# Substitutions in a minibinder against the copper chaperone PCu(A)C

The target is the copper chaperone PCu(A)C from Plesiomonas.

Target sequence: MRAGLISLLLLAAGFAQAELQVAEPYVRATVPGAQMSAAFATLFNPEDDERHLVAVSSPVAKQVELHDMVVSPDGVMNMQKVEQITIPAKGTLMLKPGSLHIMLLQLTQPLPAGTEVPLTLTFDNGQQVQIQATAREVKPAGHHHPKS

Starting binder: MTREELRRIFERFKERFFNFLMARGILDAQVRMKYNPETDEYYFELYYGGEPREEFEFDDEDEEQ

Folding the sequences together gives this model.
């Protein structure tokens, strides 16, 4: 049946994918001389299985890590490197200041507001997603008062 | 203070802590929350290398971003 060969081509098209989607990517803008920054975005996993972000790369940083702000069992908060970030099946995960984020270390250039920063996200299944994250100015953390 | 109360307080201020640390270029520090019963206020201690380096608090007026 010659119709069977046409059906094989349709099956190949059926594997065009439910890829992980990235919304609102941005990078913390830097002043000249800054050695680090961070990237943020919203990740949506359309698949029925969990998806793990395992690496990120960018030409603007010599080292890129995945971090979280964690509170230890004894009540101490710090930023910690994590080996992966899990996006739930059919779920959304926000990378945001004070939570899970992408840490850009050993910057190779300043990142003033408006700079387009290329990022390549690598997932546990080998899938890669390439995005452009715009550098944004970040509002101050508020007033810091010495304890008196 | 219970662990859950502590977690809620840190969650309330996590973004401000992040921005505080980033503005100072700090990756390997620890932040511990403390309570002053005389002022009824929480404050934070910043530790480097296992030693306290700074005590600070955030104004409630500055919580809006």
């Amino acid at each position: 049946m010659r119709a069977g060969l046409i059906s094989l081509l349709l099956l190949a098209a059926g594997f065009a994918q439910a890829e992980l989607q990235v919304a609102e990517p941005y990078v913390r803008a830097t002043v000249p001389g800054a050695q680090m920054s961070a990237a943020f975005a919203t990740l949506f996993n359309p698949e029925d299985d969990e998806r793990h972000l395992v690496a990120v790369s960018s030409p603007v940083a010599k080292q890129v890590e995945l971090h979280d702000m964690v509170v230890s069992p004894d009540g101490v908060m710090n930023m910690q490197k994590v080996e992966q970030i899990t996006i739930p099946a059919k779920g959304t995960l926000m990378l945001k200041p004070g939570s899970l984020h992408i840490m850009l270390l050993q910057l190779t250039q300043p990142l003033p507001a408006g700079t387009e920063v290329p990022l390549t996200l690598t997932f546990d299944n080998g899938q890669q997603v390439q995005i452009q994250a715009t550098a944004r100015e970040v509002k101050p953390a508020g007033h810091h008062h010495p304890k008196s | 203070m219970t662990r859950e109360e502590l977690r809620r307080i840190f969650e309330r201020f996590k973004e401000r802590f992040f921005n505080f640390l980033m503005a100072r270029g700090i990756l390997d520090a620890q932040v511990r929350m403390k309570y002053n019963p005389e002022t009824d206020e929480y404050y934070f201690e910043l530790y480097y290398g296992g030693e306290p380096r700074e005590e600070f608090e955030f104004d409630d007026e500055d919580e809006e971003q």

All structures and effects described here are predictions from a structural model, and none has been verified by measurement.

## 1. Arg3 and Tyr43

The first variant changes binder Arg3 to Pro and Tyr43 to Val. Arg3, in the helix, grazes target Pro73, while Tyr43, in the second strand, rests against target Lys147. In this binder, the pair does not appreciably alter predicted binding. Neither new residue keeps a steady contact, suggesting that both original contacts are dispensable. The starting design remains the incumbent.

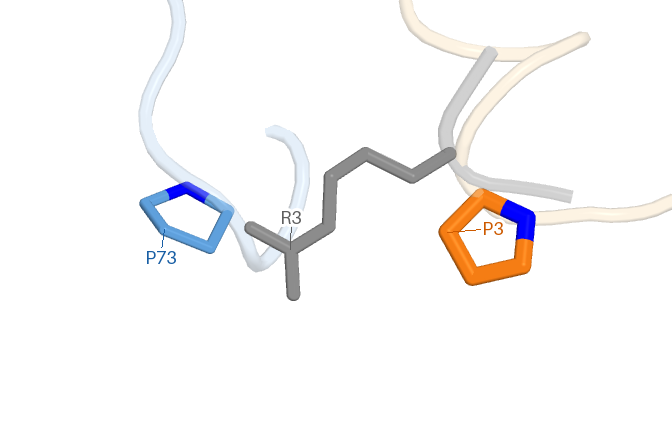
Arg3 to Pro near target Pro73, with the old side chain in gray, the new one in orange and target residues in blue. The close-ups each come from a single predicted structure, whose polar contacts are dashed; the text follows the consensus of the predictions, so the two can differ.

## 2. Arg16

Binder Arg16, a helix residue that brushes target Ala141 and Gly142, is changed to Ile. Predicted binding is preserved in this variant, and the incumbent stands. Isoleucine makes no lasting contact, but the arginine probably offers little to lose.

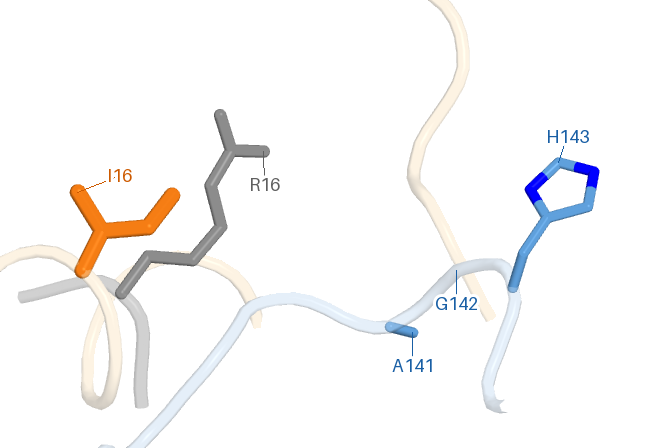
Arg16 to Ile beside target Ala141, Gly142 and His143.

## 3. Phe10

In the binder's helix, Phe10 lies against target Val71, Gly75 and Met77. With Phe10 to Glu, the modelled hold on the target is essentially unchanged. Glutamate only skims Met77. A charge suits this nonpolar patch poorly, so the tolerance suggests that the patch contributes little at this stage. Phenylalanine stays.

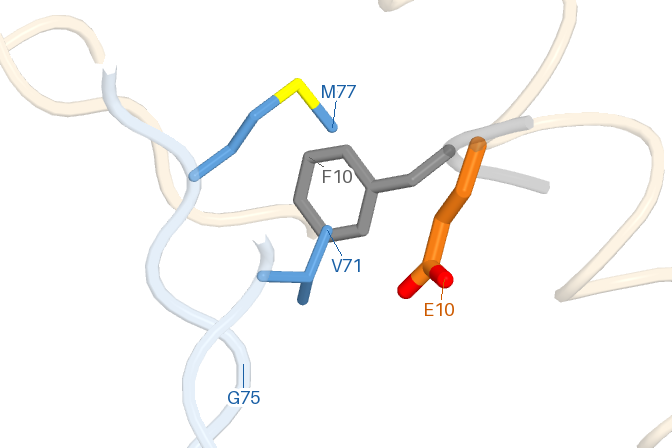
Phe10 to Glu, with target Val71, Gly75 and Met77.

## 4. Glu55, Phe56, Glu57 and Asp59

This variant changes the binder's third strand and following loop: Glu55 to Ile, Phe56 to His, Glu57 to Ala and Asp59 to Asn. All face the target's histidine-rich tail, where Glu55 touches Lys147, Phe56 touches His144, and Glu57 (through its backbone) and Asp59 hydrogen-bond to His145. Binding is expected to stay level with the incumbent, which is retained. All four positions lose steady contact, so this initial grip on a probably flexible tail seems to be worth little.

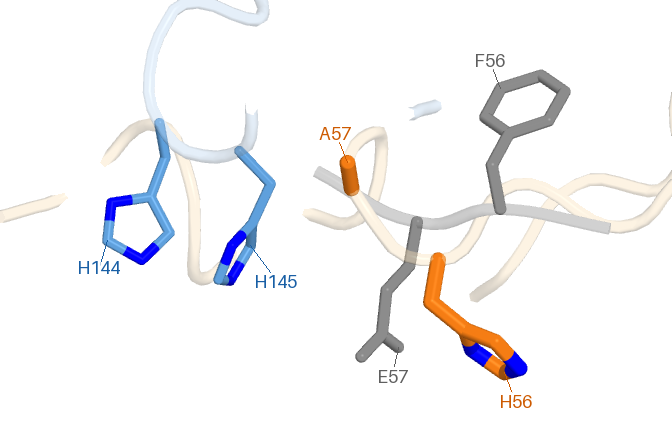
Glu57 to Ala and Phe56 to His, with target His144 and His145.

## 5. Lys14

Binder Lys14 reaches from the helix to touch target Met69, Met77 and Gly98, hydrogen-bonding to the Met69 backbone. Carrying Lys14 to Arg, the binder is about unchanged in predicted binding. Arginine bonds to the backbones of both Met69 and Gly98 but stops packing against the methionines, plausibly an even trade. Lysine is kept.

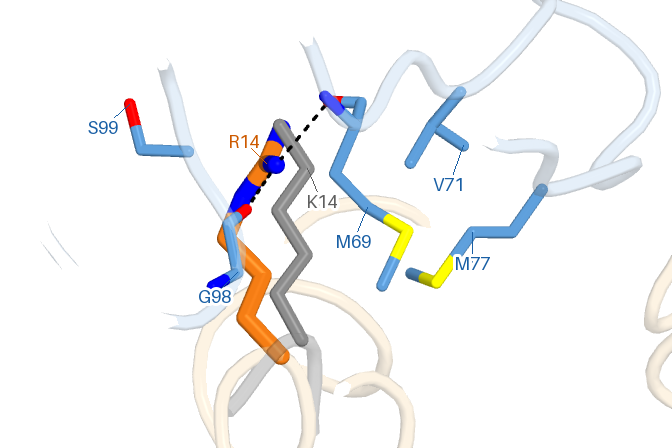
Lys14 to Arg among target Met69, Val71, Met77, Gly98 and Ser99.

## 6. Glu15, Glu55, Phe56 and Glu57

The binder substitutions are Glu15 to Lys, Glu55 to Gln, Phe56 to Asn and Glu57 to Tyr. Glu15, in the helix, leans on target Pro97, and the others meet target Lys147, His144 and His145, respectively. Under these changes, the modelled interface becomes neither stronger nor weaker, leaving the incumbent in place. Lys15 merely grazes target Pro97 and Gly98, while the other three and binder Asp59 release the tail, again suggesting that its original contacts matter little.

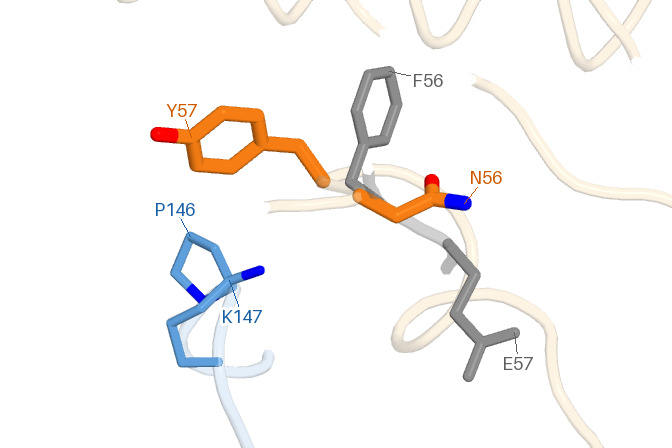
Glu57 to Tyr and Phe56 to Asn near target Pro146 and Lys147, with the old binder superimposed on the new pose.

## 7. Phe17 and Gln30

Binder Phe17 to Ile alters a helix residue resting on target Met77, and Gln30 to Glu a first-strand residue resting on target Val76. In this binder, the pair boosts predicted binding, and the variant becomes the incumbent. Both positions keep their partners, while binder Lys14 gains a hydrogen bond to the target's Gly98 backbone and stops packing against Met69. The smaller isoleucine may seat the helix more comfortably, but neither substitution can be credited separately.

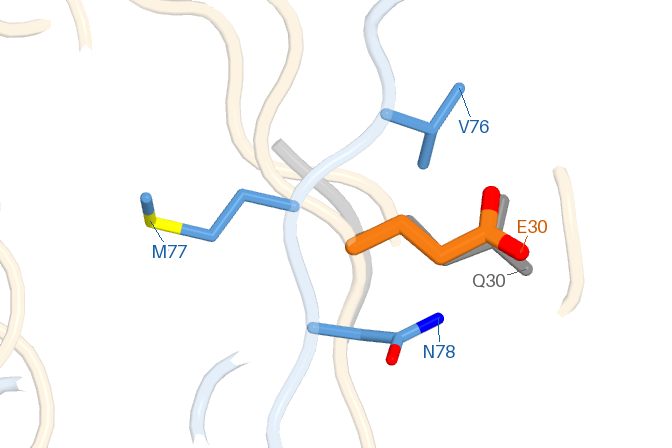
Gln30 to Glu beside target Val76, Met77 and Asn78.

## 8. Phe18, Ile26, Glu45 and Glu64

This variant combines binder Phe18 to Tyr, Ile26 to Thr, Glu45 to Asp and Glu64 to Lys. Phe18 extends from the helix into a pocket of target Phe40, Met69, Met79, Pro97, Gly98 and His101. Ile26, in a loop, skims target Met36 and Met79, and the glutamates have no steady partner. Predicted binding is preserved, and nothing is carried forward. Tyr18 keeps the pocket contacts and adds a hydrogen bond to His101, while Thr26 brushes only Met36. The hydroxyl evidently fits, though the cost of shedding its water may cancel the new bond.

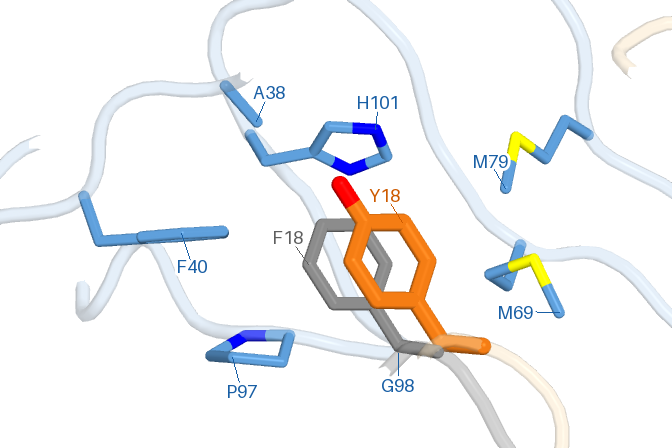
Phe18 to Tyr among target Ala38, Phe40, Met69, Met79, Pro97, Gly98 and His101.

## 9. Val31

Val31, in the binder's first strand, forms a backbone hydrogen bond with target Met77. With Val31 to Phe, the predicted hold on the target loosens, so valine is retained. The backbone bond survives, and the contacts offer no clear explanation. Valine's branched side chain favors strands, and a bulky ring may disturb the binder's own packing.

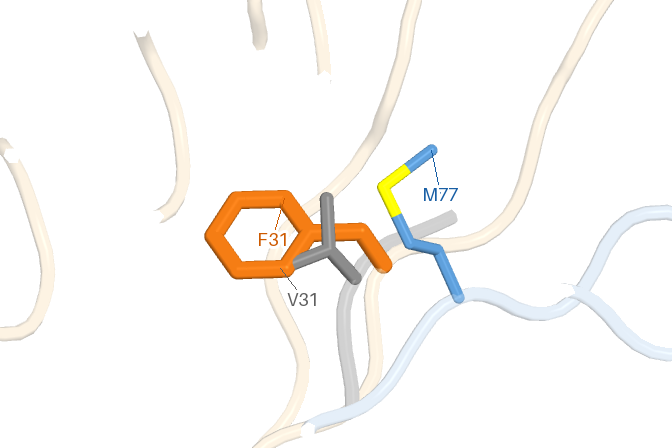
Val31 to Phe opposite target Met77.

## 10. Leu6

Binder Leu6, early in the helix, sits against target Gly75. Once Leu6 to Gln is introduced, binding is expected to increase, and this variant takes over as incumbent. Glutamine only grazes Gly75, and binder Phe10 leaves that residue too. Farther away, binder Glu57 gains a salt bridge to target Lys147, Phe58 packs against target His144, and Asp59 pairs its backbone with target His143. The benefit may therefore be indirect, arising from a small adjustment that engages the tail better.

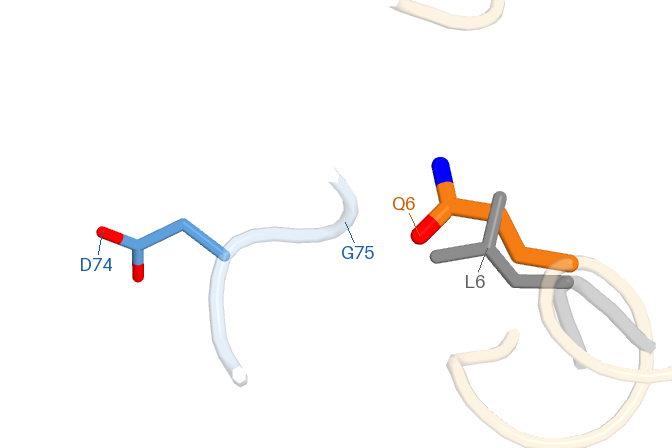
Leu6 to Gln near target Asp74 and Gly75.

## 11. Asp28

Asp28, in the loop after the binder's helix, has no steady target contact. Carrying Asp28 to Glu, the binder is effectively unchanged in predicted binding. The longer side chain brushes target His67, Met79, Gln80 and Lys81, and neighboring binder Ala29 gains a backbone bond to Met79. These additions apparently count for little, and the incumbent stands.

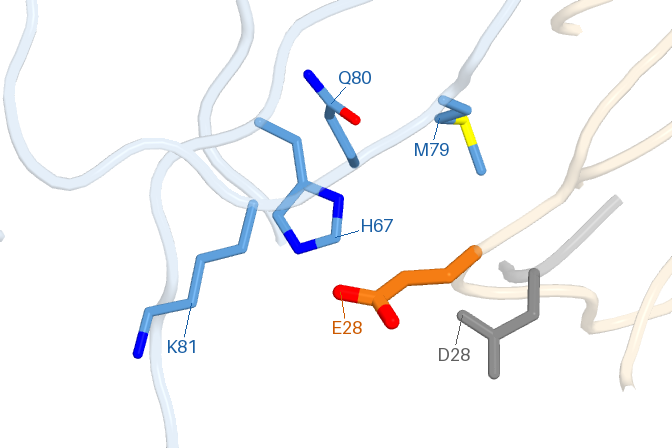
Asp28 to Glu, with target His67, Met79, Gln80 and Lys81.

## 12. Glu15, Arg16, Glu57 and Asp62

Here the binder receives Glu15 to Met, Arg16 to Trp, Glu57 to Ser and Asp62 to Gln. On the target, Glu15 touches Pro97, Arg16 grazes Ala141, Glu57 bonds to the His145 backbone and forms a salt bridge with Lys147, and Asp62 skims Gly142 and His143. Under these substitutions, the interface is predicted to become weaker, and the variant is set aside.

Met15 makes only light contact, whereas Trp16 covers target Ala141, Gly142 and His144, and Gln62 hydrogen-bonds to His144. Ser57, however, loses both the backbone bond and the salt bridge, and binder Phe58 and Asp59 lose their recent gains. Disrupting that tail arrangement may outweigh the new contacts, although no single cause is isolated.

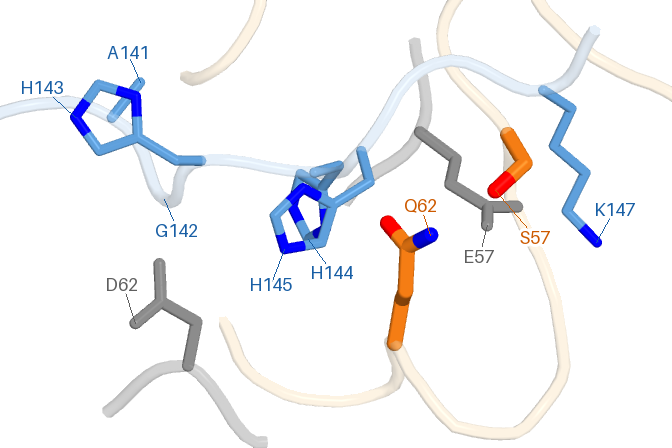
Glu57 to Ser and Asp62 to Gln along target Ala141 to His145 and Lys147.

## 13. Arg3, Asn19, Ile26 and Glu57

This variant introduces binder Arg3 to Pro, Asn19 to Asp, Ile26 to Leu and Glu57 to Ala. Arg3 and Ile26 lightly touch target Pro73 and Met36, respectively. Asn19, in the helix, hydrogen-bonds to target Arg28, and Glu57 holds target His145 and Lys147. In this binder, the combination boosts predicted binding, and all four pass into the new incumbent.

Pro3 makes no steady contact, and Leu26 still skims Met36. Asp19 forms a salt bridge with Arg28, matching a negative charge to a positive one. Ala57 pairs its backbone with target His144 as the tail slides along, bringing target His143 against binder Phe20 and target Pro146 against binder Tyr43 and Glu55. The salt bridge and the shifted tail are both plausible causes, but their effects cannot be separated.

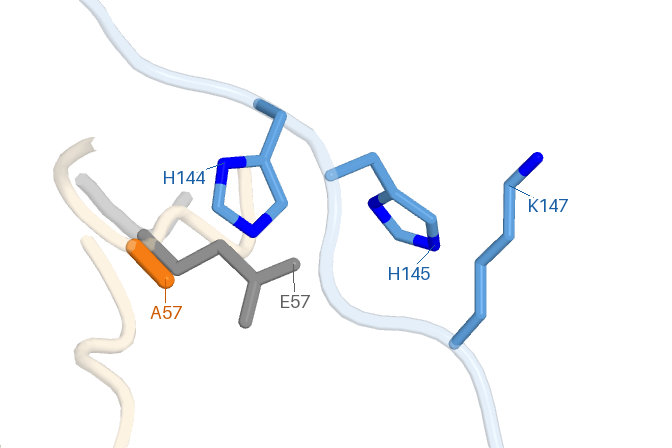
Glu57 to Ala, with target His144, His145 and Lys147.

## 14. Lys14 and Leu27

The binder substitutions are Lys14 to Arg and Leu27 to Thr. Lys14 now touches target Gly98 and hydrogen-bonds to Ser99, while Leu27, in a loop, nestles against target Met36, His67, Met103 and Leu105. Predicted binding is preserved, and the incumbent remains. Arginine again bonds to the Met69 and Gly98 backbones, and threonine keeps every partner except Leu105. Both probably reproduce enough of the original interactions to serve.

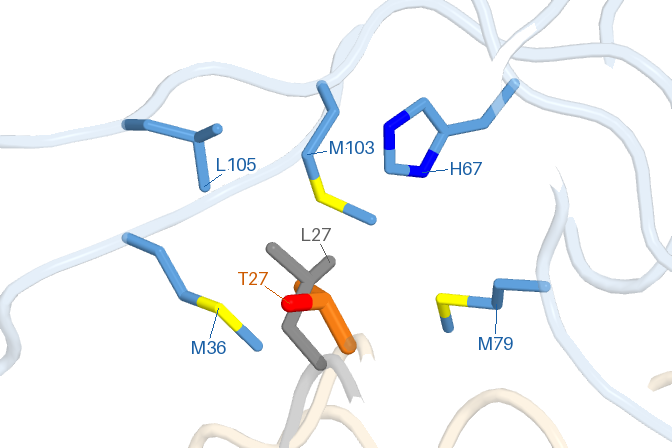
Leu27 to Thr among target Met36, His67, Met79, Met103 and Leu105.

## 15. Phe58

Phe58, in the binder's last loop, lies against target His143. With Phe58 to Leu, the modelled hold on the target loosens, so phenylalanine stays. Leucine finds no steady partner, binder Phe20 also loses His143, and binder Lys14 loses its bond to target Ser99. A flat aromatic ring probably supports the histidine in a way that leucine cannot.

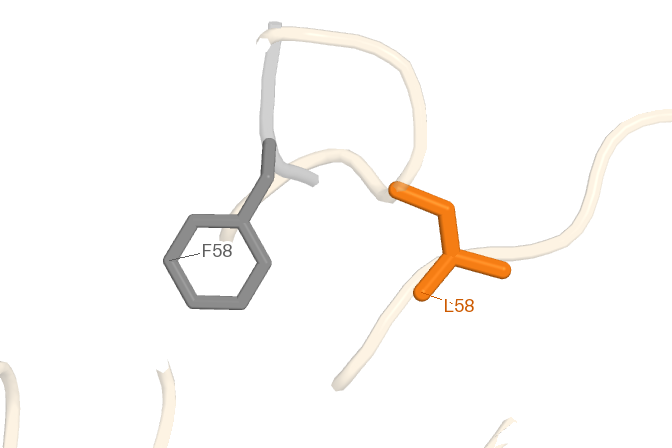
Phe58 to Leu, with the old binder superimposed on the new pose and no target residue near enough to draw.

## 16. Glu41 and Phe58

Binder Glu41, a second-strand residue without steady target contact, is changed to Gln, together with Phe58 to Leu at the contact with target His143. Binding is expected to decrease relative to the incumbent, and neither is adopted. Gln41 stays clear of the target, and binder positions 20 and 58 again lose His143. Since Phe58 to Leu does the same alone, it is the likely cause.

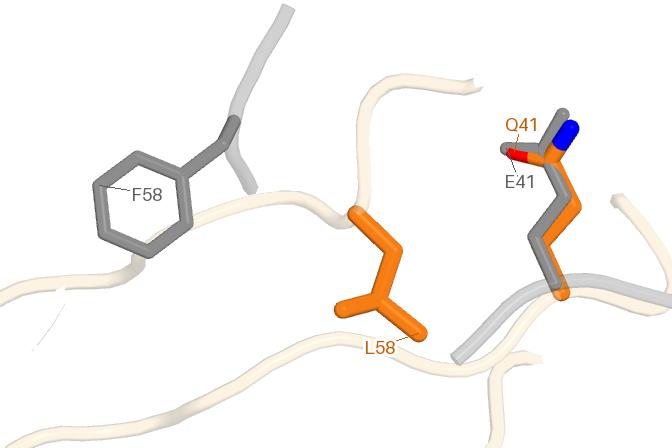
Phe58 to Leu and Glu41 to Gln, with the old binder superimposed on the new pose and no target residue near enough to draw.

## 17. Gln65

The binder's terminal residue, Gln65, has no steady partner on the target. Carrying Gln65 to Met, the binder is about unchanged in predicted binding. Methionine likewise makes no lasting contact, as expected outside the interface, and the incumbent is kept.

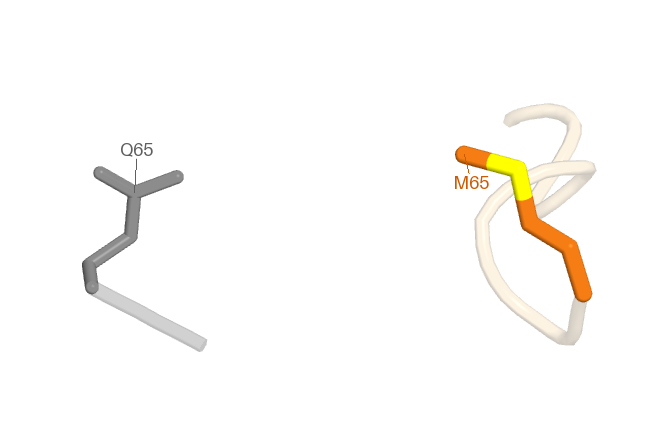
Gln65 to Met, with the old binder superimposed on the new pose and no target residue near enough to draw.

## 18. Glu15, Ile17, Met33 and Phe56

This variant changes binder Glu15 to Phe, Ile17 to Ser, Met33 to Gln and Phe56 to Arg. In the helix, Glu15 touches target Pro97 and Ile17 target Met77. In the strands, Met33 grazes target Gly75, and Phe56 target His144 and Pro146. Under these substitutions, the modelled interface becomes far weaker, and the incumbent stands.

The binder shifts on the target. Phe15 spreads over target Pro97, Val138, Lys139 and Pro140, but Ser17 only skims target Met69 and Met77. Gln33 still grazes Gly75, and Arg56 loses contact. Removing nonpolar bulk from Met77, and perhaps from the binder's own core, could explain the loss, though the four effects are entangled.

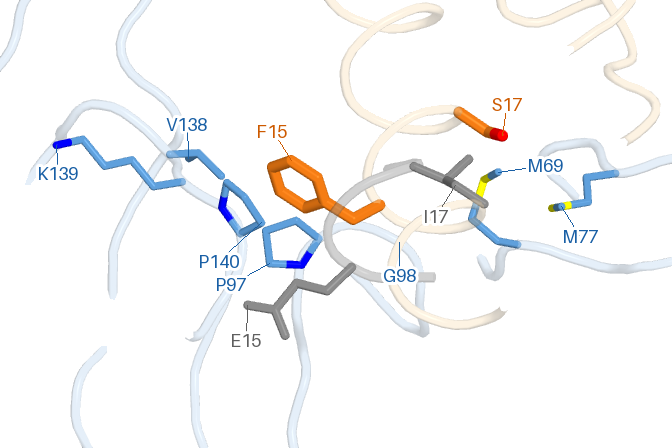
Glu15 to Phe and Ile17 to Ser, with target Met69, Met77, Pro97, Gly98 and Val138 to Pro140.

## The resulting design and the target's preferences

The best design is variant 13, which carries Arg3 to Pro, Leu6 to Gln, Phe17 to Ile, Asn19 to Asp, Ile26 to Leu, Gln30 to Glu and Glu57 to Ala. It is predicted to bind far better than the starting design, with a confidently modelled interface.

Final binder: MTPEEQRRIFERFKERIFDFLMARGLLDAEVRMKYNPETDEYYFELYYGGEPREEFAFDDEDEEQ

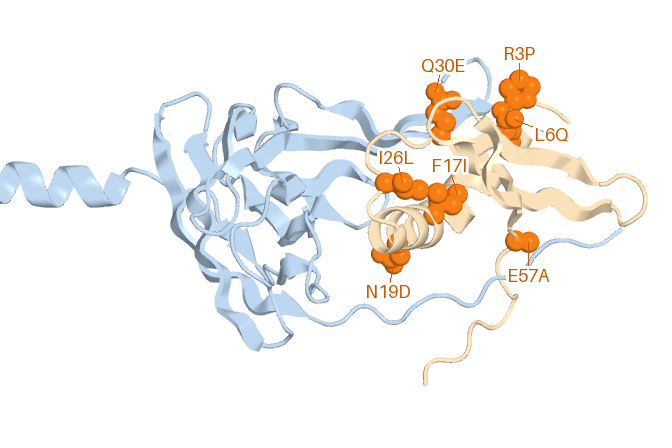
The final complex, with the target in pale blue, the binder in pale orange and side chains that differ from the start as orange spheres.

The predictions favor a nonpolar helix face against the target's methionine-rich strands. Binder position 18 fills the pocket around target Phe40, Met69 and His101 with an aromatic ring, either Phe or Tyr. Binder Ile17 covers target Met77, Leu21 and Met22 cover Met79, and Met22 and Leu27 meet Met36 and Met103. Around this center, the favored design places an acid at binder position 19 opposite target Arg28, a long basic residue at 14 near target Gly98, and a polar glutamine at 6.

Backbone hydrogen bonds secure both flanks: binder Val31 pairs with target Met77, and binder Ala57 and Asp59 with target His144 and Gly142. The tail's early contacts are expendable, but in its final arrangement the predictions favor aromatic Phe58 against target His143. They argue against leucine at binder position 58, a bulky ring at 31 and, less certainly, a small polar residue at 17. Extra contacts at the rim do not by themselves improve predicted binding.